# Mutating a minibinder against a bacterial RapZ domain

A tryptophan on a strand was the landmark of this site on a bacterial RapZ C-terminal domain-containing protein. Nearby lay a loop phenylalanine and a helical surface of leucines and phenylalanines, with glutamates at one end and histidines and an arginine at the other.

Target sequence: MEIIKNGTGRLRVTLFSFGFKHGHPEADLVWDVRFLPNPYWVPALKEYSGLEQEVARYVLDNEAGQEFLRLVEPLVQFTLNHHHRAKREMIRLAIGCTGGRHRSVAVTEFLGRALARRDYCVEVFHRDIDKR

Starting binder, 93 residues: QKKVEKLDEEDKEEKKKKKKKYEEIKQLIQKARLYQQIIYELFQFVRSSQPDGPDEIDDEDYSELKQIIAEILKKMVKLKKKMKKVIKEEEED

Predicted complex (target, then binder):
């Protein structure tokens, strides 16, 4: 078993946010988070991005957000574990909302921190965060 | 004067109850969409696996998949019960 160590190389995980209105991403897995509360309709939050703590709390600190995190984080880790054992070198995981500025950014940042504690090489970026 | 103010309070309370019902329905729909998306991803995961290959579902994967599926099924049963209650309440209104 240990003679051939499929896990000695680190799985590279590209985790990124996008906006559906700016085109579908090229990714191996896509999570649609448009069912989460939308900060766009909250005047105090509209002009910020999902990088701001207050926006992230609005998006995730609620029943739907916590349910998403509780169920999806372990599922993502299971999927990555499988691909790691299968000696896949790279996987791209995309998180989408309408504009790619609030909800998808907040979820991507949270998930990126949760995955950073594993033996994965995690790269995080936000494709559409500066778009209108 | 007191009657007018009492009617205004009853109107506000009626609007509050309708808004609360709407939010409850939205939350049920949100959960349904989430569970459907999870089931879709599980289906794609199983569909992409191949026997005797590096992406074969091994015993560890199988055990974890069973636990994930069981959890989702339990939550879907609970969601169905809540939806039935909301439908019955709507018919009585």
């Amino acid at each position: 078993m240990e003679i051939i160590k499929n896990g000695t190389g680190r799985l590279r995980v590209t985790l990124f946010s996008f906006g559906f209105k700016h085109g579908h991403p090229e990714a191996d897995l896509v999570w649609d988070v448009r069912f989460l509360p939308n900060p766009y309709w909250v005047p105090a939050l509209k002009e910020y991005s999902g990088l701001e703590q207050e926006v992230a709390r609005y998006v995730l600190d609620n029943e739907a957000g916590q349910e998403f995190l509780r169920l999806v984080e372990p599922l993502v880790q299971f999927t990555l574990n499988h691909h790691h054992r299968a000696k896949r070198e790279m996987i791209r995981l995309a998180i989408g909302c309408t504009g790619g500025r609030h909800r998808s950014v907040a979820v991507t940042e949270f998930l990126g921190r949760a995955l950073a504690r594993r033996d994965y090489c995690v790269e995080v970026f936000h494709r559409d965060i500066d778009k209108r | 004067q007191k009657k007018v103010e009492k009617l205004d309070e009853e109107d506000k309370e009626e609007k509050k109850k309708k808004k609360k019902k709407y939010e409850e329905i939205k939350q049920l729909i949100q959960k349904a969409r989430l569970y459907q998306q999870i089931i879709y991803e599980l289906f794609q995961f199983v569909r992409s696996s191949q026997p005797d290959g590096p992406d074969e579902i091994d015993d560890e994967d199988y055990s974890e998949l069973k636990q994930i599926i069981a959890e989702i099924l339990k939550k879907m049963v609970k969601l169905k019960k809540k939806m039935k209650k909301v439908i019955k309440e709507e018919e009585e209104d």

The binder met this site with two helices and their connecting loop. All structures and binding changes were computed, and none was measured in the lab. Each trial mutated the incumbent, the best design so far.

## Trial 1: Glu64 to Val, Ile72 to Thr

What these mutations did was reduce predicted binding. On the binder's second helix, Val64 still lay against target Phe78, but Thr72 only grazed target Leu71, where isoleucine had packed. A smaller, more polar side chain probably covered that leucine less well.

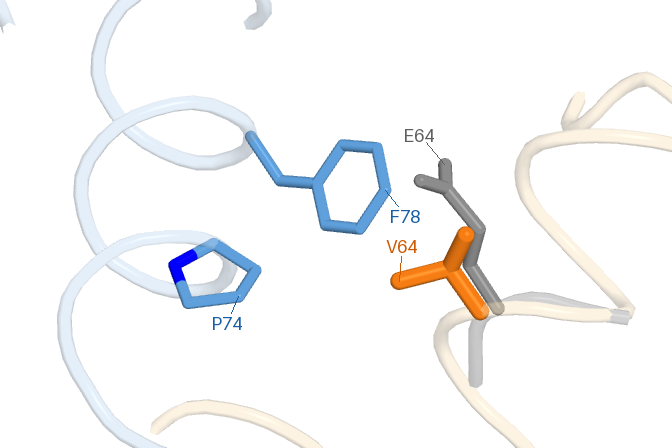
Glu64 to Val near target Pro74 and Phe78, with the old binder overlaid on the new pose (old side chain gray, new orange, target residues blue). Throughout, dashed lines are the polar contacts of just the one model drawn; the text goes by what most predictions agree on, which may be fewer bonds.

## Trial 2: Leu34 to Glu, Phe45 to Pro

With these mutations in place, predicted binding was far weaker, and no reliable pose emerged. On the first helix, Leu34 had nestled among target Phe35, Glu67 and Phe68, while Phe45 had covered target Phe78 and His82. Burying a charge and putting proline in a helix were both plausible costs.

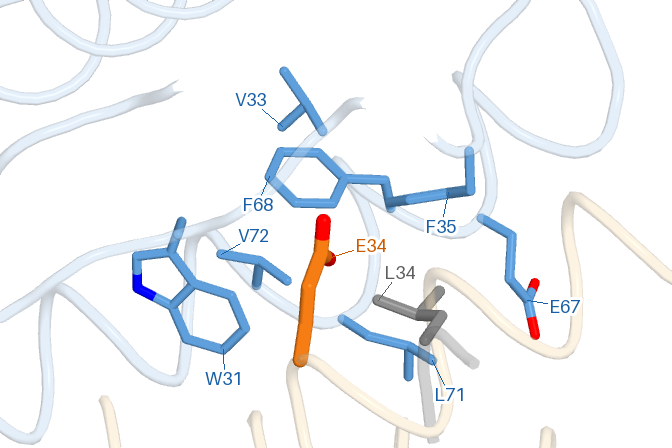
Leu34 to Glu, overlaid on the earlier pose near target Trp31, Phe35, Glu67 and Phe68.

## Trial 3: Asp61 to Glu, Lys82 to Arg

The predicted effect on binding was favorable. Glu61 kept aspartate's packing on target Phe78, hydrogen bond to His82 and salt bridge to Arg85, and now also packed on His82. Binder Arg82 formed a salt bridge with target Glu63, where lysine had found no steady partner, and binder Glu56 gained a backbone hydrogen bond to Arg85. Longer reach may have helped at either position. This design became the incumbent.

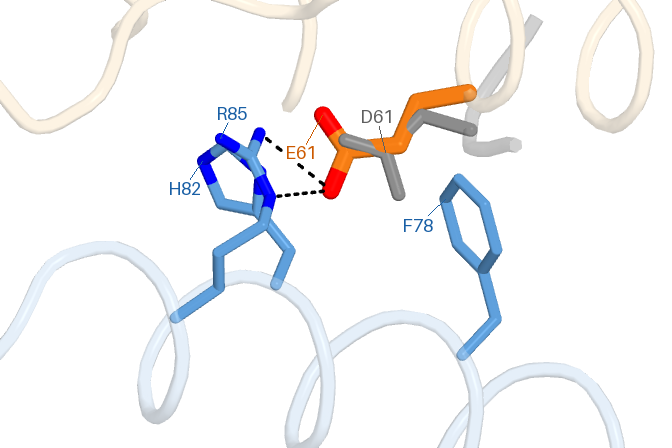
Asp61 to Glu beside target Phe78, His82 and Arg85.

## Trial 4: Lys31 to Arg, Phe45 to His

These mutations yielded a binder predicted to grip far less firmly than the incumbent. Arg31 kept lysine's salt bridge to target Glu63 and added one to Glu67. However, His45 touched only target Thr79, giving up Phe78 and His82, and binder Gln30 lost its hydrogen bond to the target's Phe35 backbone. These losses seemed to outweigh the extra charge pairing.

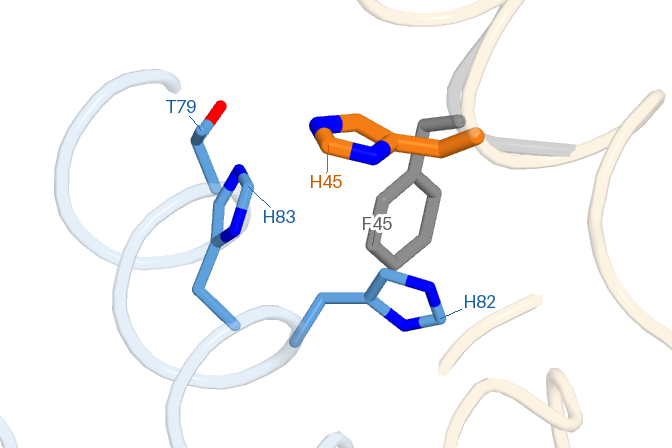
Phe45 to His near target Thr79, His82 and His83, with the old binder overlaid.

## Trial 5: Ile38 to Val, Glu61 to Ile

What this pair did was sharply reduce modelled binding. On the first helix, the shorter Val38 stayed on target Trp31 but traded Leu71 and Val72 for Leu75. Ile61 preserved packing but could supply neither the hydrogen bond to target His82 nor the salt bridge to Arg85, a likely cost.

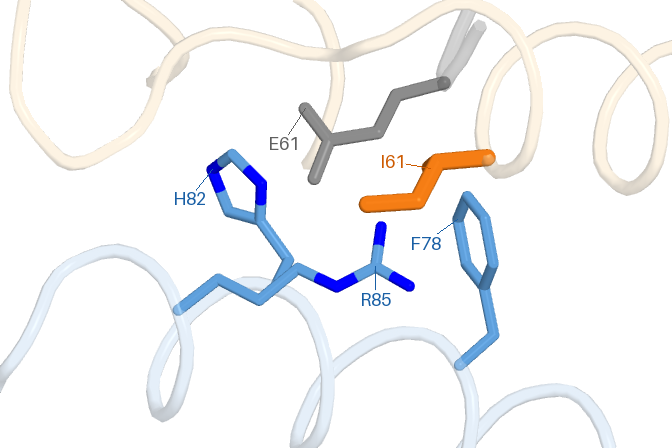
Glu61 to Ile beside target Phe78, His82 and Arg85.

## Trial 6: Tyr35 to His, Asp55 to His

With both histidines in place, predicted binding was much weaker, and the pose was uncertain. Binder Tyr35 had hydrogen-bonded to target Glu67 while packing on Leu71, a double role that histidine may have been too short to fill. Asp55, in the binder's loop, had bonded to target His82 through its backbone, so any harm there was probably indirect.

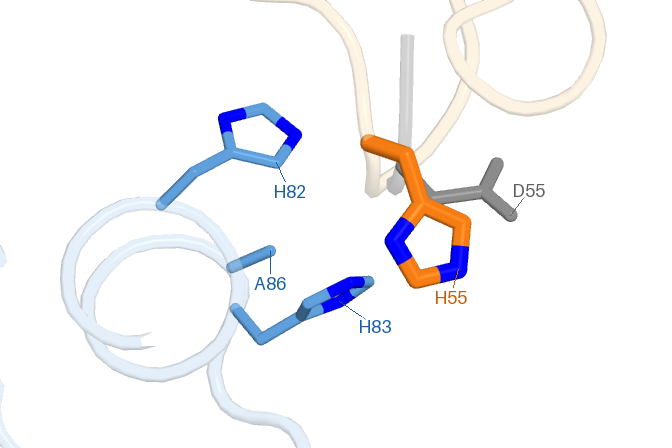
Asp55 to His near target His82, His83 and Ala86.

## Trial 7: Glu64 to Lys, Leu65 to Trp

The computed effect was strongly detrimental. Binder Lys64 abandoned target Phe78, while Trp65 spread beyond leucine's contact with that ring onto Pro74 and Leu75. Binder Gln30 also lost its hydrogen bond to target Phe35, so the bulky indole may have unsettled the wider fit.

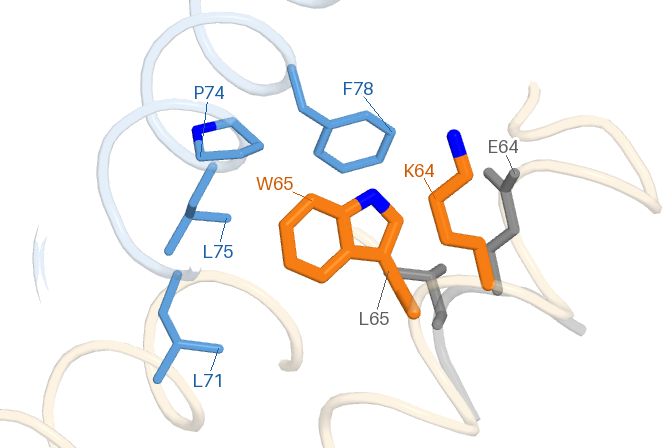
Leu65 to Trp and Glu64 to Lys near target Pro74, Leu75 and Phe78, with the old binder overlaid.

## Trial 8: Gln30 to Arg, Glu56 to Lys

These mutations yielded a binder predicted to grip more firmly. Arg30, on the first helix, kept glutamine's hydrogen bond to the target's Phe35 backbone and extended its packing to Pro37. Nearby, binder Gln27 gained hydrogen bonds to target Asn62 and the Glu63 backbone. In the loop, Lys56 lost the backbone bond to target Arg85 and only brushed His82. The gains clustered around Arg30, but neither mutation was tested alone. Both were carried forward in the new incumbent.

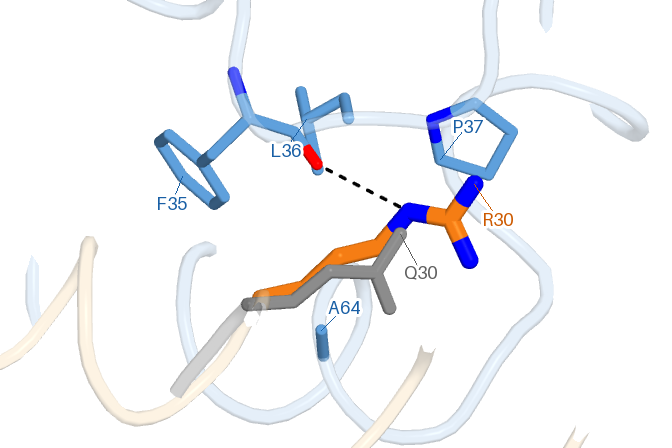
Gln30 to Arg beside target Phe35, Leu36, Pro37 and Ala64.

## Trial 9: Tyr35 to Ile, Asp55 to Trp

What these mutations did was greatly reduce predicted binding, leaving no trustworthy pose. Isoleucine could not reproduce tyrosine's hydrogen bond to target Glu67, and tryptophan may have distorted the binder's loop near target His82. As in trial 6, the two positions could not be judged separately.

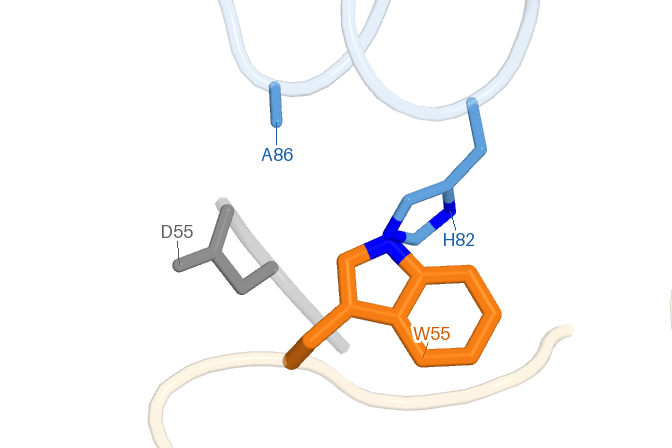
Asp55 to Trp, overlaid on the earlier pose near target His82 and Ala86.

## Trial 10: Phe45 to Leu, Asp55 to Val

With this pair in place, modelled binding was far weaker. Leu45 kept target Phe78 and His82 but lost Thr79. Val55 packed on target His82, Arg85 and Ala86 without the earlier backbone hydrogen bond. The binder shifted, bringing its Arg30 near target Arg34, where like charges probably repelled.

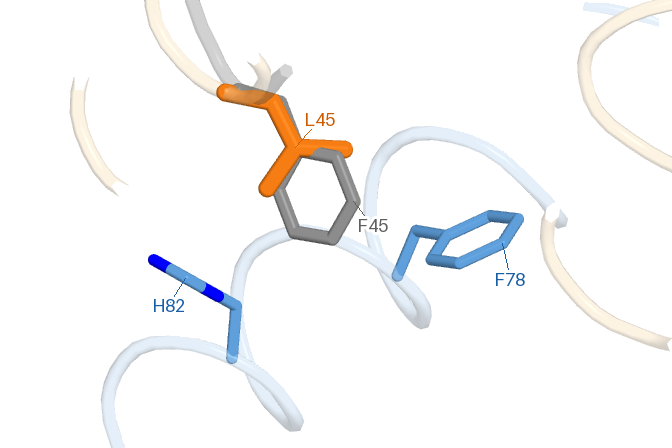
Phe45 to Leu beside target Phe78 and His82, with the old binder overlaid.

## Trial 11: Pro54 to Glu, Leu65 to Ala

The predicted effect was severely detrimental. Binder Pro54 had rested on target Ala86, whereas Glu54 found no lasting contact. Ala65 still touched target Phe78, though with only a methyl group. A looser loop or thinner packing could explain why the binder moved, again placing its Arg30 near target Arg34.

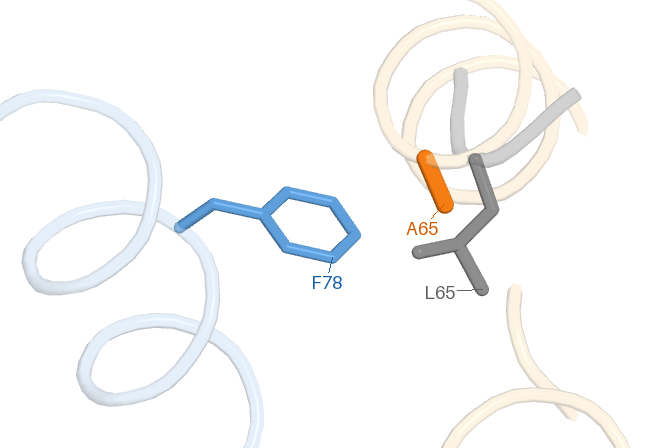
Leu65 to Ala beside target Phe78.

## Trial 12: Lys31 to Leu, Asp55 to Val

These mutations yielded a binder expected to grip much less firmly. Leu31 lay on target Phe35, giving up lysine's salt bridge to Glu63. Val55 again exchanged the backbone hydrogen bond to target His82 for packing. Its part in another large decline cast suspicion on the loop mutation.

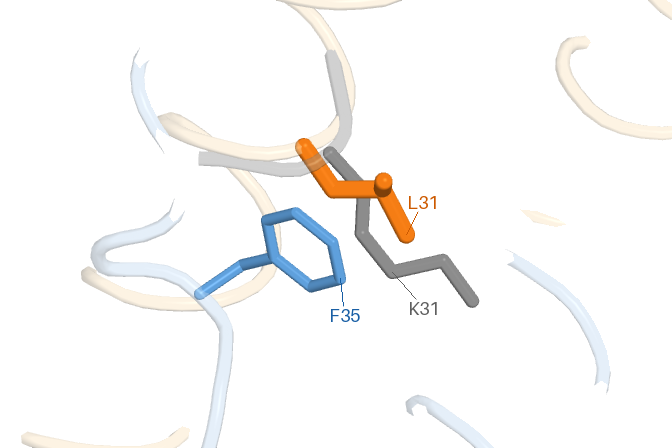
Lys31 to Leu beside target Phe35, with the old binder overlaid.

## Trial 13: Ile38 to Leu, Leu65 to Ala

What this pair did was cut predicted binding steeply. Leu38 held target Trp31 and Leu75 but traded Leu71 for Val72, and Ala65 scarcely reached target Phe78. The pose shifted, as in trial 11, suggesting that the bulk of binder Leu65 helped seat the helices.

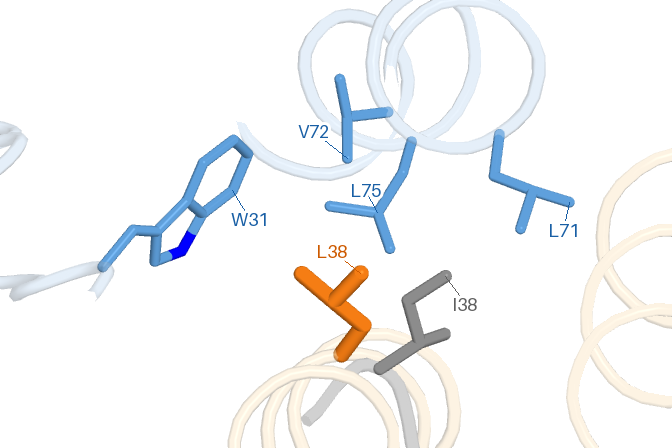
Ile38 to Leu among target Trp31, Leu71, Val72 and Leu75.

## Trial 14: Phe45 to Leu, Asp58 to Ser

With these mutations in place, computed binding was much weaker. Leu45 again missed target Thr79. In the binder's loop, neutral Ser58 hardly touched target Arg85, with which aspartate had formed a salt bridge. Either loss could have loosened this end of the interface.

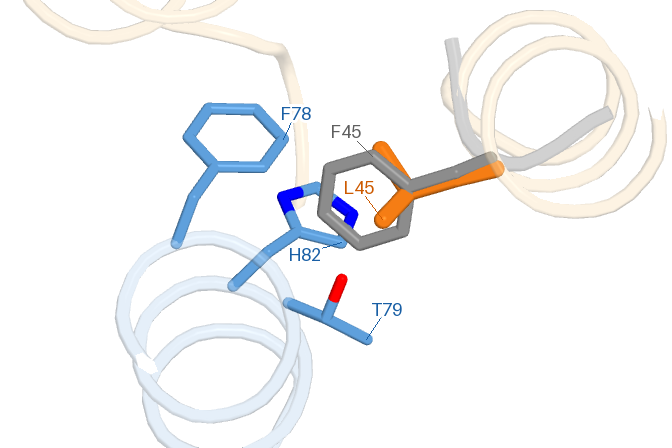
Phe45 to Leu near target Phe78, Thr79 and His82, with the old binder overlaid.

## Trial 15: Arg30 to Tyr, Lys31 to Ala

The predicted effect was roughly neutral, and the incumbent stayed. Tyr30 packed on target Arg34 and Phe35 without arginine's hydrogen bond, and Ala31 touched Phe35 with no salt bridge to Glu63. New packing, including binder Leu34 on target Trp31, may have compensated. Binder Gln27 lost its bonds to target Asn62 and Glu63, as it had in trials 10 to 14, so that loss alone was unlikely to explain those declines.

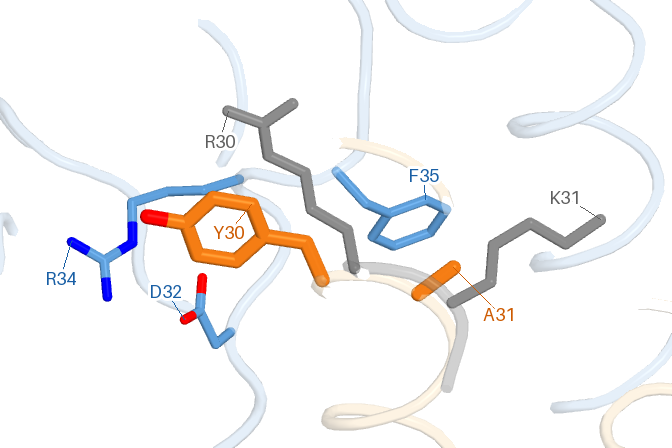
Arg30 to Tyr and Lys31 to Ala near target Asp32, Arg34 and Phe35, with the old binder overlaid.

## Trial 16: Arg30 to Pro, Leu65 to Ser

These mutations yielded a binder predicted to grip far less firmly, with no dependable pose. Proline probably strained the first helix where arginine had engaged target Phe35, and small, polar serine was a poor substitute for leucine against target Phe78.

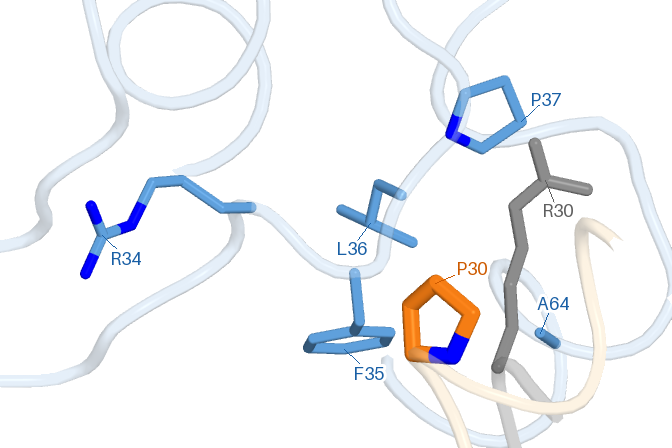
Arg30 to Pro, overlaid on the earlier pose near target Arg34, Phe35 and Pro37.

## What the target wanted from a binder

The best design came from trial 8 and carried Gln30 to Arg, Glu56 to Lys, Asp61 to Glu and Lys82 to Arg. Its interface was confidently modelled, and its predicted binding was far better than the starting design's.

Final binder: QKKVEKLDEEDKEEKKKKKKKYEEIKQLIRKARLYQQIIYELFQFVRSSQPDGPDKIDDEEYSELKQIIAEILKKMVKLKKRMKKVIKEEEED

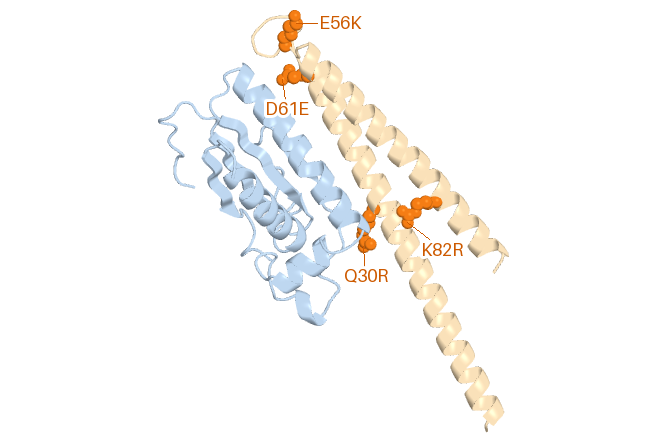
The final complex, with the target pale blue, the binder pale orange and mutated side chains as orange spheres.

Since mutations came in pairs, preferences at single positions remained inferences. The predictions favored a closely fitted hydrophobic center: binder Leu34 against target Phe35 and Phe68, Ile38 against Trp31 and the leucines, Ile72 against Leu71, and Phe45 and Leu65 against Phe78. Binder Tyr35 combined packing with a hydrogen bond to target Glu67.

At the edges, they favored complementary charges: acidic binder residues 58 and 61 facing target Arg85, and basic residues 75 and 82 facing Glu67 and Glu63. Binder positions 30 and 31 were more adaptable, accepting arginine with lysine or tyrosine with alanine.

The changes to avoid, according to the predictions, were proline in the first helix, charged or resized side chains in the hydrophobic center, removal of the acids facing target Arg85, and replacement of binder Pro54 or Asp55 in the loop.